Antibody Fv variants against a DUF5678 domain-containing protein

The target was a DUF5678 domain-containing protein from an Omnitrophica bacterium, possibly a single domain of it.

Target sequence: MSKFFNPLADVGQLIEPFPGQWVTLSSDKKKVVGHSKRMQTALNQAYNKGVENPFLIKSPDGNIAAFIY

Starting Fv, with the heavy chain (HC) and light chain (LC) each numbered sequentially: VH: QVQLQQSGPELVKPGASVKMSCKASGYTFTIYAIGWVKQRTGQGLEWIGEIYPIISQAYYNEKFKDKATLTADKSSNTAYMQLSSLTSEDSAVYFCARYSDDDAVALAYWGQGTTVTVSS VL: DIELTQSPASLSASVGETVTITCRASGNINGRLAWYQQKQGKSPQLLVYKASNLADGVPSRFSGSGSGTQYSLKINSLQPEDFGSYYCQHSHEELLITFGGGTKLEIK

Folding the sequences together gives this model.
Amino acid sequence: MSKFFNPLADVGQLIEPFPGQWVTLSSDKKKVVGHSKRMQTALNQAYNKGVENPFLIKSPDGNIAAFIY
Amino acid sequence: QVQLQQSGPELVKPGASVKMSCKASGYTFTIYAIGWVKQRTGQGLEWIGEIYPIISQAYYNEKFKDKATLTADKSSNTAYMQLSSLTSEDSAVYFCARYSDDDAVALAYWGQGTTVTVSS
Amino acid sequence: DIELTQSPASLSASVGETVTITCRASGNINGRLAWYQQKQGKSPQLLVYKASNLADGVPSRFSGSGSGTQYSLKINSLQPEDFGSYYCQHSHEELLITFGGGTKLEIK
Repeated sequence: MSKFFNPLADVGQLIEPFPGQWVTLSSDKKKVVGHSKRMQTALNQAYNKGVENPFLIKSPDGNIAAFIY
Repeated sequence: QVQLQQSGPELVKPGASVKMSCKASGYTFTIYAIGWVKQRTGQGLEWIGEIYPIISQAYYNEKFKDKATLTADKSSNTAYMQLSSLTSEDSAVYFCARYSDDDAVALAYWGQGTTVTVSS
Repeated sequence: DIELTQSPASLSASVGETVTITCRASGNINGRLAWYQQKQGKSPQLLVYKASNLADGVPSRFSGSGSGTQYSLKINSLQPEDFGSYYCQHSHEELLITFGGGTKLEIK
């Protein structure tokens, strides 16, 4: 039986370590390229790794997983 | 070269609103936030807030969240600040500045300032 | 909350002297400190970022140093164009941006 890809759960795993922070992901959303409570710092980290169009997401600082279920 | 050109001086009455502009050139406007800084005559610098053109989102110093509104227009590479309910305490020079590209984030490039005078 | 305390508030010095301006943070800021110069009637200009890195075009007679809560800006061999006000600044992730109270450097 093939394993289903779940894009929301996979992004959730990537941002989980950074509650209350802005997280920048690679354009394919598979890799964290920056994180900070200050959005510009997260963006700068991505730009300095050569990611010109990072995906930007605010990681919740609490019980978002409880609300998803 | 990076330039921030601000709109001219404003003479306004108490209770009114004013909207000033900060036109950016010499870089890709959506890459960096624009910060706004207040300086009253003979006083130090106060950070008002920042606008991120990439997602049109602003963040404010709590002191200014009911005073200032920050916006950006990506098609004209221009950031705006509106001040509402003006009082004499709002008479100051207001600067816009582009953020730096380091992880400590400084204000790397500054506009020339917009002087606001609230007539008593 | 992080507060920045600059000292001295004002300073008189002669051309050719060496001066040091200090900025004390109320908590550890891990080198996340910038210095600005503001001449009378002009915009501030970035001098130093990340405590010790000179911004482009800043003369080598300027230097920043420090760590933790204690930071300094040193100006070797003052020139006439160095007189003005100096500000330190910290970008805290939760408190956004804080400036020190400033140091006015005047000609003796």

All structures and effects on binding described here were computed, not measured, and reflect how a structure prediction model judged the interface.

1. The first variant carried LC L95T in CDR-L3. The starting design had no reliable docking pose, so no contacts could be assigned to L95. The mutation was predicted to be harmless, ranking about level with the start, and was not kept. The backbone of T95 hydrogen-bonded to target R38, a contact that required no particular side chain and brought no evident gain.

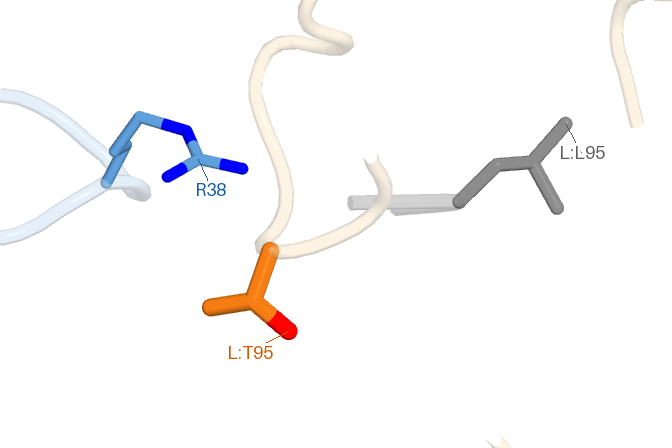
LC L95T near target R38, with the old binder laid onto the new pose; in close-ups the old side chain is gray, the new one orange and target residues blue. Throughout, dashed lines are the polar contacts of just the one model drawn; a bond that most other predictions lack is treated as absent in the text.

2. HC A33T put a branched, hydroxyl-bearing side chain in CDR-H1, where the alanine had no known partner. This variant ranked worse than the parent sequence and was dropped. Its pose was also uncertain, leaving no contacts to explain the result.

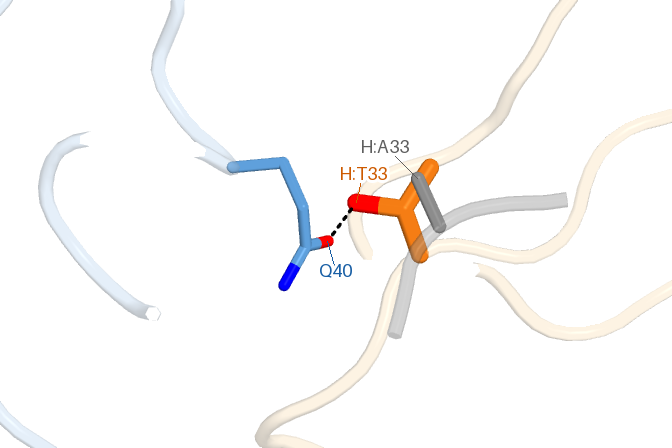
HC A33T with target Q40.

3. HC A33Q was combined with HC D101T, which removed a negative charge from CDR-H3. Neither original residue had a dependable contact. The pair was predicted to impair binding and was discarded. No settled pose emerged, and the effects of the two mutations could not be separated.

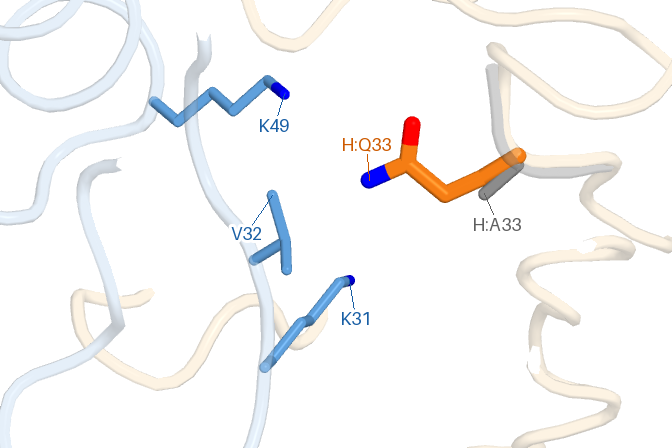
HC A33Q with target K31, V32 and K49, the old binder laid onto the new pose.

4. LC I97Y exchanged an aliphatic CDR-L3 residue, with no established contacts, for a larger aromatic one. The variant ranked lower, so I97 stayed. Docking remained ambiguous and offered no structural reason.

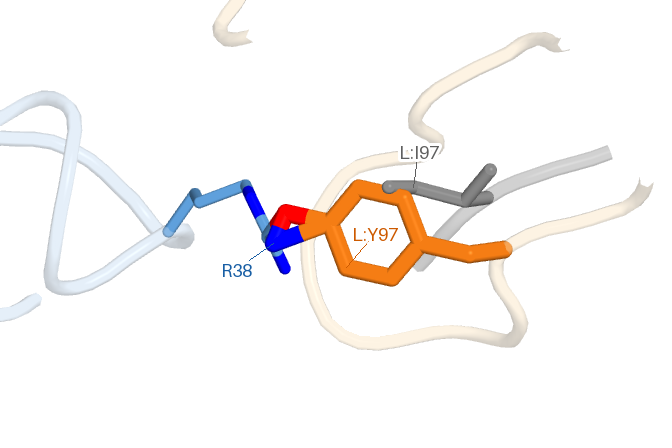
LC I97Y with target R38.

5. HC A33H came with HC Y99F, which removed a hydroxyl from CDR-H3. The partners of both old residues were unknown. This variant was predicted to bind worse and was set aside, again without a trustworthy pose. All three larger residues tried at HC 33 had now appeared in lower-ranking variants. That suggested limited room there, although only threonine was tested alone.

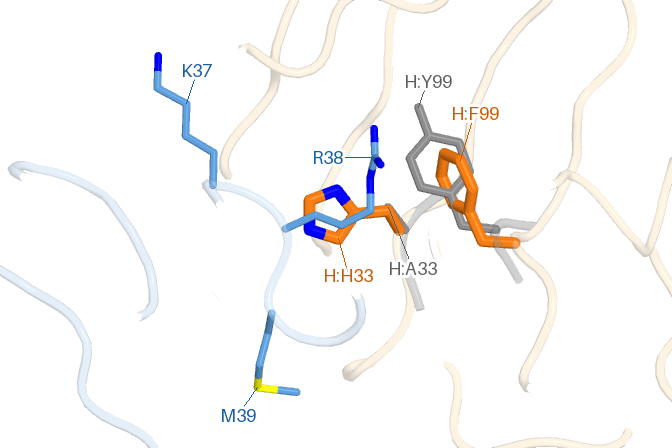
HC A33H and Y99F with target K37, R38 and M39, the old binder laid onto the new pose.

6. HC I31R and HC Y32H changed neighboring CDR-H1 residues, neither of which had a defined place on the target. Together they were predicted to improve binding, and the variant became the parent sequence. The complex now had a credible pose. HC R31 formed a salt bridge with target E52, lay against Y47 and hydrogen-bonded to Q40 through its backbone, while HC H32 also rested on Q40. Arginine plausibly suited this spot because its long side chain could cover an aromatic ring and still reach a carboxylate, though the credit belonged to the pair.

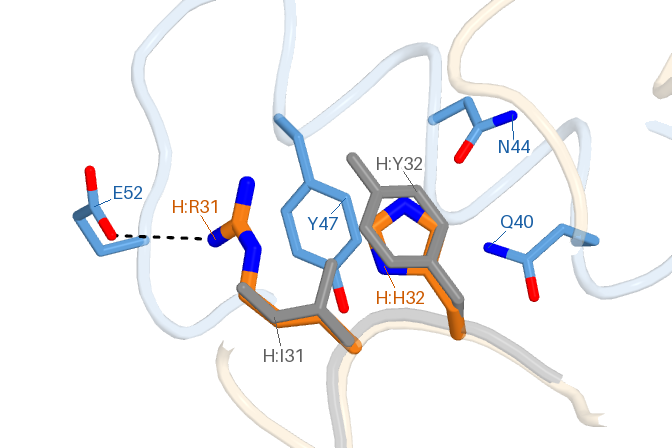
HC I31R and Y32H with target Q40, N44, Y47 and E52.

7. HC R31D reversed the charge of the residue contacting target Q40, Y47 and E52, and HC Y59V shrank a CDR-H2 residue that lay on target M39. The variant ranked far worse and was rejected. The pose became unreliable again. Aspartate may have been repelled by E52, and valine may have covered M39 poorly; either or both could have been responsible.

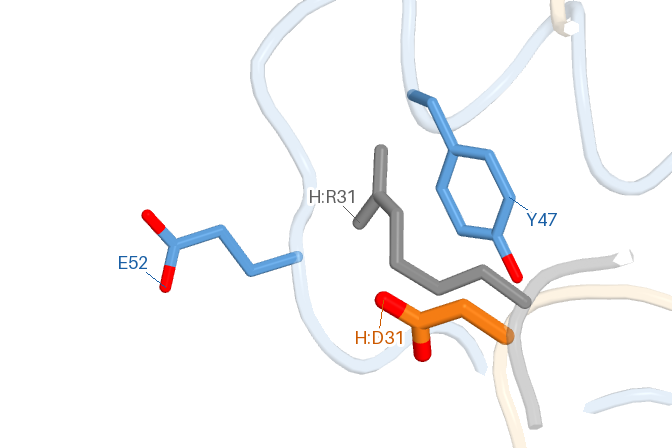
HC R31D with target Y47 and E52.

8. HC Y59F removed only the hydroxyl from the ring that sat against target M39. It was predicted to be helpful and was carried forward. F59 kept M39 and also reached target W22, while HC Y52 picked up a contact with target L43. A wholly nonpolar ring probably suited this hydrophobic patch better, although the W22 contact did not persist in later models.

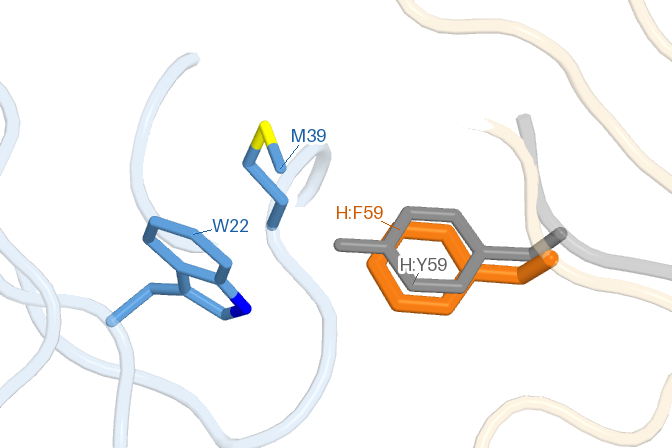
HC Y59F with target W22 and M39.

9. HC Y52V was paired with LC H92D. In CDR-H2, Y52 had touched target M39, Q40 and L43 and hydrogen-bonded to the Q40 backbone; in CDR-L3, H92 had only grazed target R38. The variant ranked higher, and both mutations entered the parent sequence. V52 retained just M39 and Q40, and D92 had no consistent partner. HC A33 gained contact with Q40 and HC Q57 with M39, whereas HC H32 and Y99 lost Q40 and HC I55 lost W22. The smaller valine may have let the loops settle differently around the target helix, but neither mutation was tested alone.

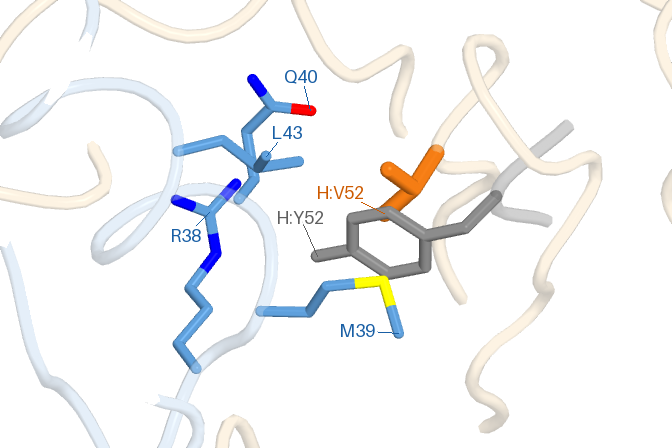
HC Y52V with target R38, M39, Q40 and L43.

10. HC R31K was tested with LC E93Y. In this model of the parent sequence, R31 contacted target Q40 and Y47, and E93 formed a salt bridge with target K37. The combination was predicted to bind worse and was not adopted. K31 preserved both contacts and paired with target E52, but Y93 only brushed K37 and R38. New contacts from the HC S100 backbone to target N44 and from HC A104 to Q40 did not compensate. Losing the K37 charge pair was a plausible cause, though lysine could also have been a poorer fit than arginine.

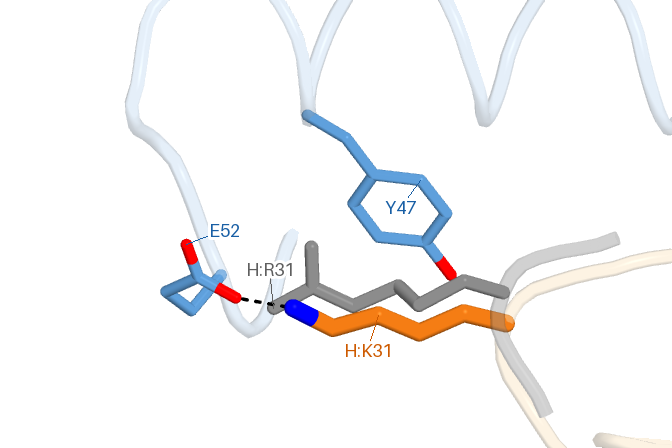
HC R31K with target Y47 and E52.

11. HC D101P and HC V105P placed two prolines in CDR-H3. D101 had been in marginal contact with target N44 and N48, and V105 had leaned on target R38. The ranking was essentially unchanged, and the parent sequence stood. P101 made a backbone hydrogen bond to N44, and P105 still met R38. The loop apparently tolerated the stiffer residues without profiting from them.

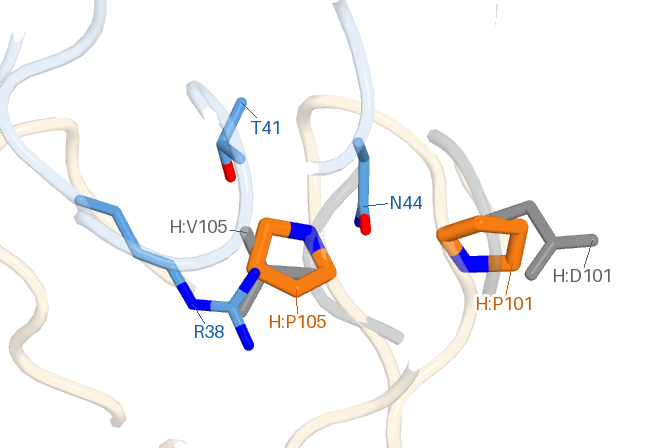
HC D101P and V105P with target R38, T41 and N44.

12. HC F59I replaced the ring on target M39 with a branched aliphatic side chain. The mutation was predicted to be harmful, and F59 was retained. I59 still touched M39, and HC I55 gained target L56, so no lost partner explained the decline. Methionine often packs well against aromatic faces, which may be why hydrophobicity alone was not enough.

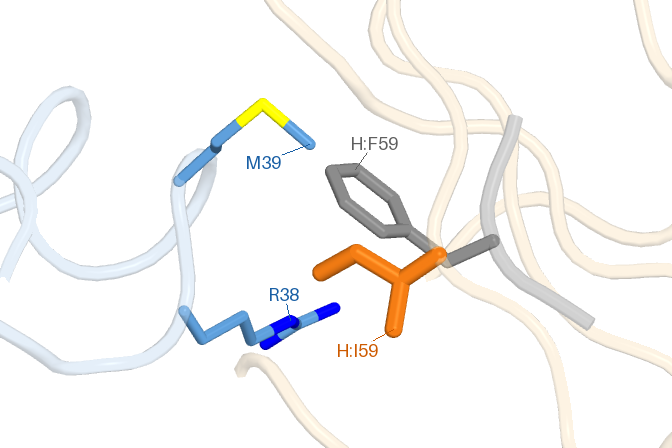
HC F59I with target R38 and M39.

13. HC E50V and HC I55V both altered CDR-H2, where E50 had formed a salt bridge with target R38 and I55 had packed against target M39. This variant ranked far lower and was abandoned. The Fv adopted a different pose, with V50 making no lasting contact and V55 lying on target P54 and L56. The likeliest explanation was that the E50 salt bridge had held the binder in register, something a short nonpolar residue could not do.

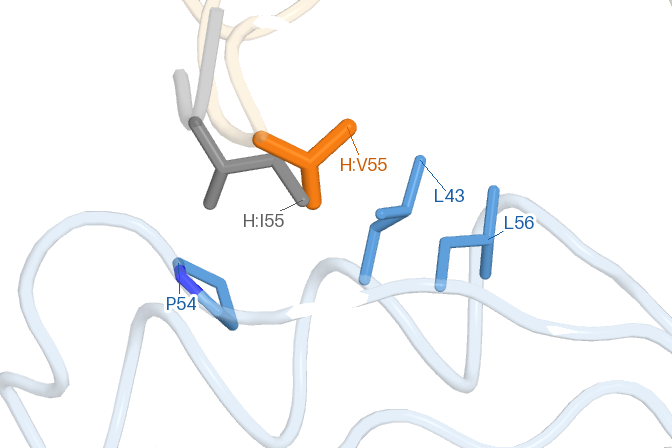
HC I55V with target L43, P54 and L56, the old binder laid onto the new pose.

14. HC I54V and HC I55V each trimmed one carbon from adjacent CDR-H2 residues. I54 had only skimmed target L43, and I55 had rested on target M39. The variant was predicted to bind better and became the parent sequence. V54 lightly touched L43 and Y47, and V55 stayed on M39. These nearly unchanged contacts did not account for the gain. The result did show that V55 could be accommodated, pointing further to E50V as the problem in variant 13.

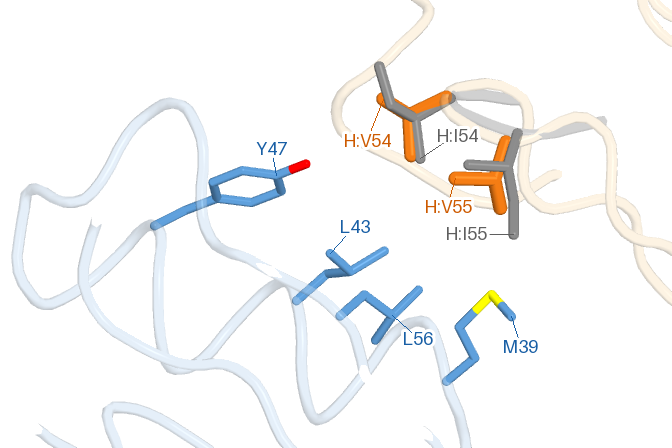
HC I54V and I55V with target M39, L43, Y47 and L56.

15. HC V54R lengthened the residue at the fringe of target L43 and Y47, while HC D101G removed the side chain from a residue whose backbone hydrogen-bonded to target N44. The variant ranked about the same and was not taken forward. R54 packed against L43 and hydrogen-bonded to the backbone of target P54, but G101 kept only faint contact with N44 and N48. A gain and a loss may have cancelled, or neither may have mattered much.

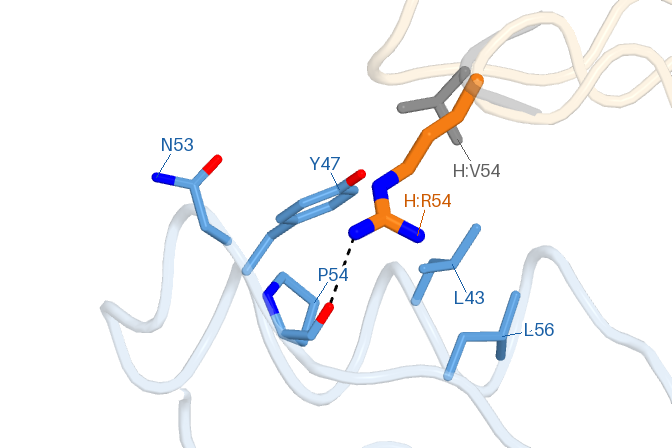
HC V54R with target L43, Y47, N53, P54 and L56.

16. HC V54Y was combined with HC V105D. V54 had made only light contact with target L43 and Y47, and V105 had sat against target R38. The pair was predicted to leave binding about as it was, and neither was kept. Y54 covered target L43 and P54 and hydrogen-bonded to the P54 backbone. HC V55 gained target L56, and the HC A104 backbone bonded to R38. D105, despite its complementary charge, formed no steady contact with R38 or any other target residue. As in variant 15, extra contacts at HC 54 brought no net benefit, possibly because the accompanying mutation offset them.

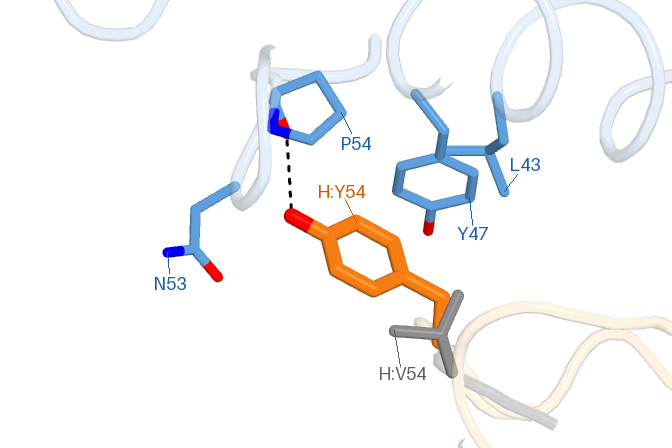
HC V54Y with target L43, Y47, N53 and P54.

17. HC R31W substituted a large neutral ring for the arginine that lay on target Y47, paired with E52 and made a backbone hydrogen bond to Q40. The variant was predicted to bind far worse, and R31 remained. W31 kept the hydrogen bond and packed against both Y47 and E52, but the salt bridge was gone. Since this mutation was made alone, it suggested that bulk could not replace positive charge here, consistent with the R31D result in variant 7.

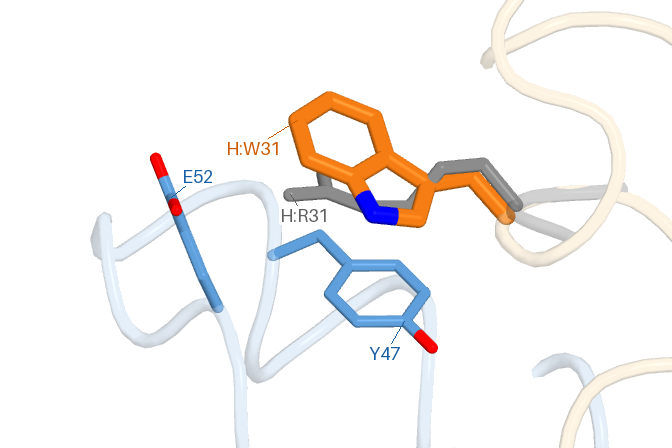
HC R31W with target Y47 and E52.

The best design overall was variant 14, which carried HC I31R, Y32H, Y52V, I54V, I55V and Y59F together with LC H92D. It was predicted to bind far better than the starting Fv, and its interface was modelled with confidence.

Final sequence: VH: QVQLQQSGPELVKPGASVKMSCKASGYTFTRHAIGWVKQRTGQGLEWIGEIVPVVSQAFYNEKFKDKATLTADKSSNTAYMQLSSLTSEDSAVYFCARYSDDDAVALAYWGQGTTVTVSS VL: DIELTQSPASLSASVGETVTITCRASGNINGRLAWYQQKQGKSPQLLVYKASNLADGVPSRFSGSGSGTQYSLKINSLQPEDFGSYYCQHSDEELLITFGGGTKLEIK

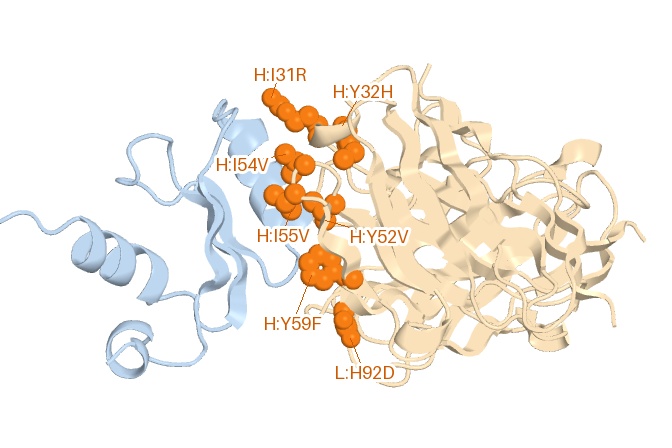
The whole final complex, with the target in pale blue, the binder in pale orange and the side chains that differ from the start as orange spheres.

The predictions favored a mostly heavy-chain grip on the target helix beginning at M39, with a charge pair on either side. Arginine at HC 31 met target E52 and Y47. Glutamate at HC 50 met target R38, which was also flanked by HC Y99, HC V105 and LC L95. LC E93, which paired with target K37 in an earlier parent sequence, also seemed worth keeping, on weaker evidence.

Between these anchors, target M39 favored largely nonpolar cover from HC V52, V55, Q57 and F59, with phenylalanine preferred over both tyrosine and isoleucine at HC 59. Target Q40 was held by HC V52, the small HC A33 and backbone hydrogen bonds from HC 31 and 33. Target N44 bonded to the backbone at HC 101, where the side chain seemed less important.

The predictions argued against an acidic or bulky neutral residue at HC 31, loss of the acid at HC 50, a branched aliphatic residue at HC 59 and, more tentatively, enlargement of HC 33 or LC 97. Larger residues at HC 54 reached target L43 and P54 but gave no predicted advantage in the combinations tried.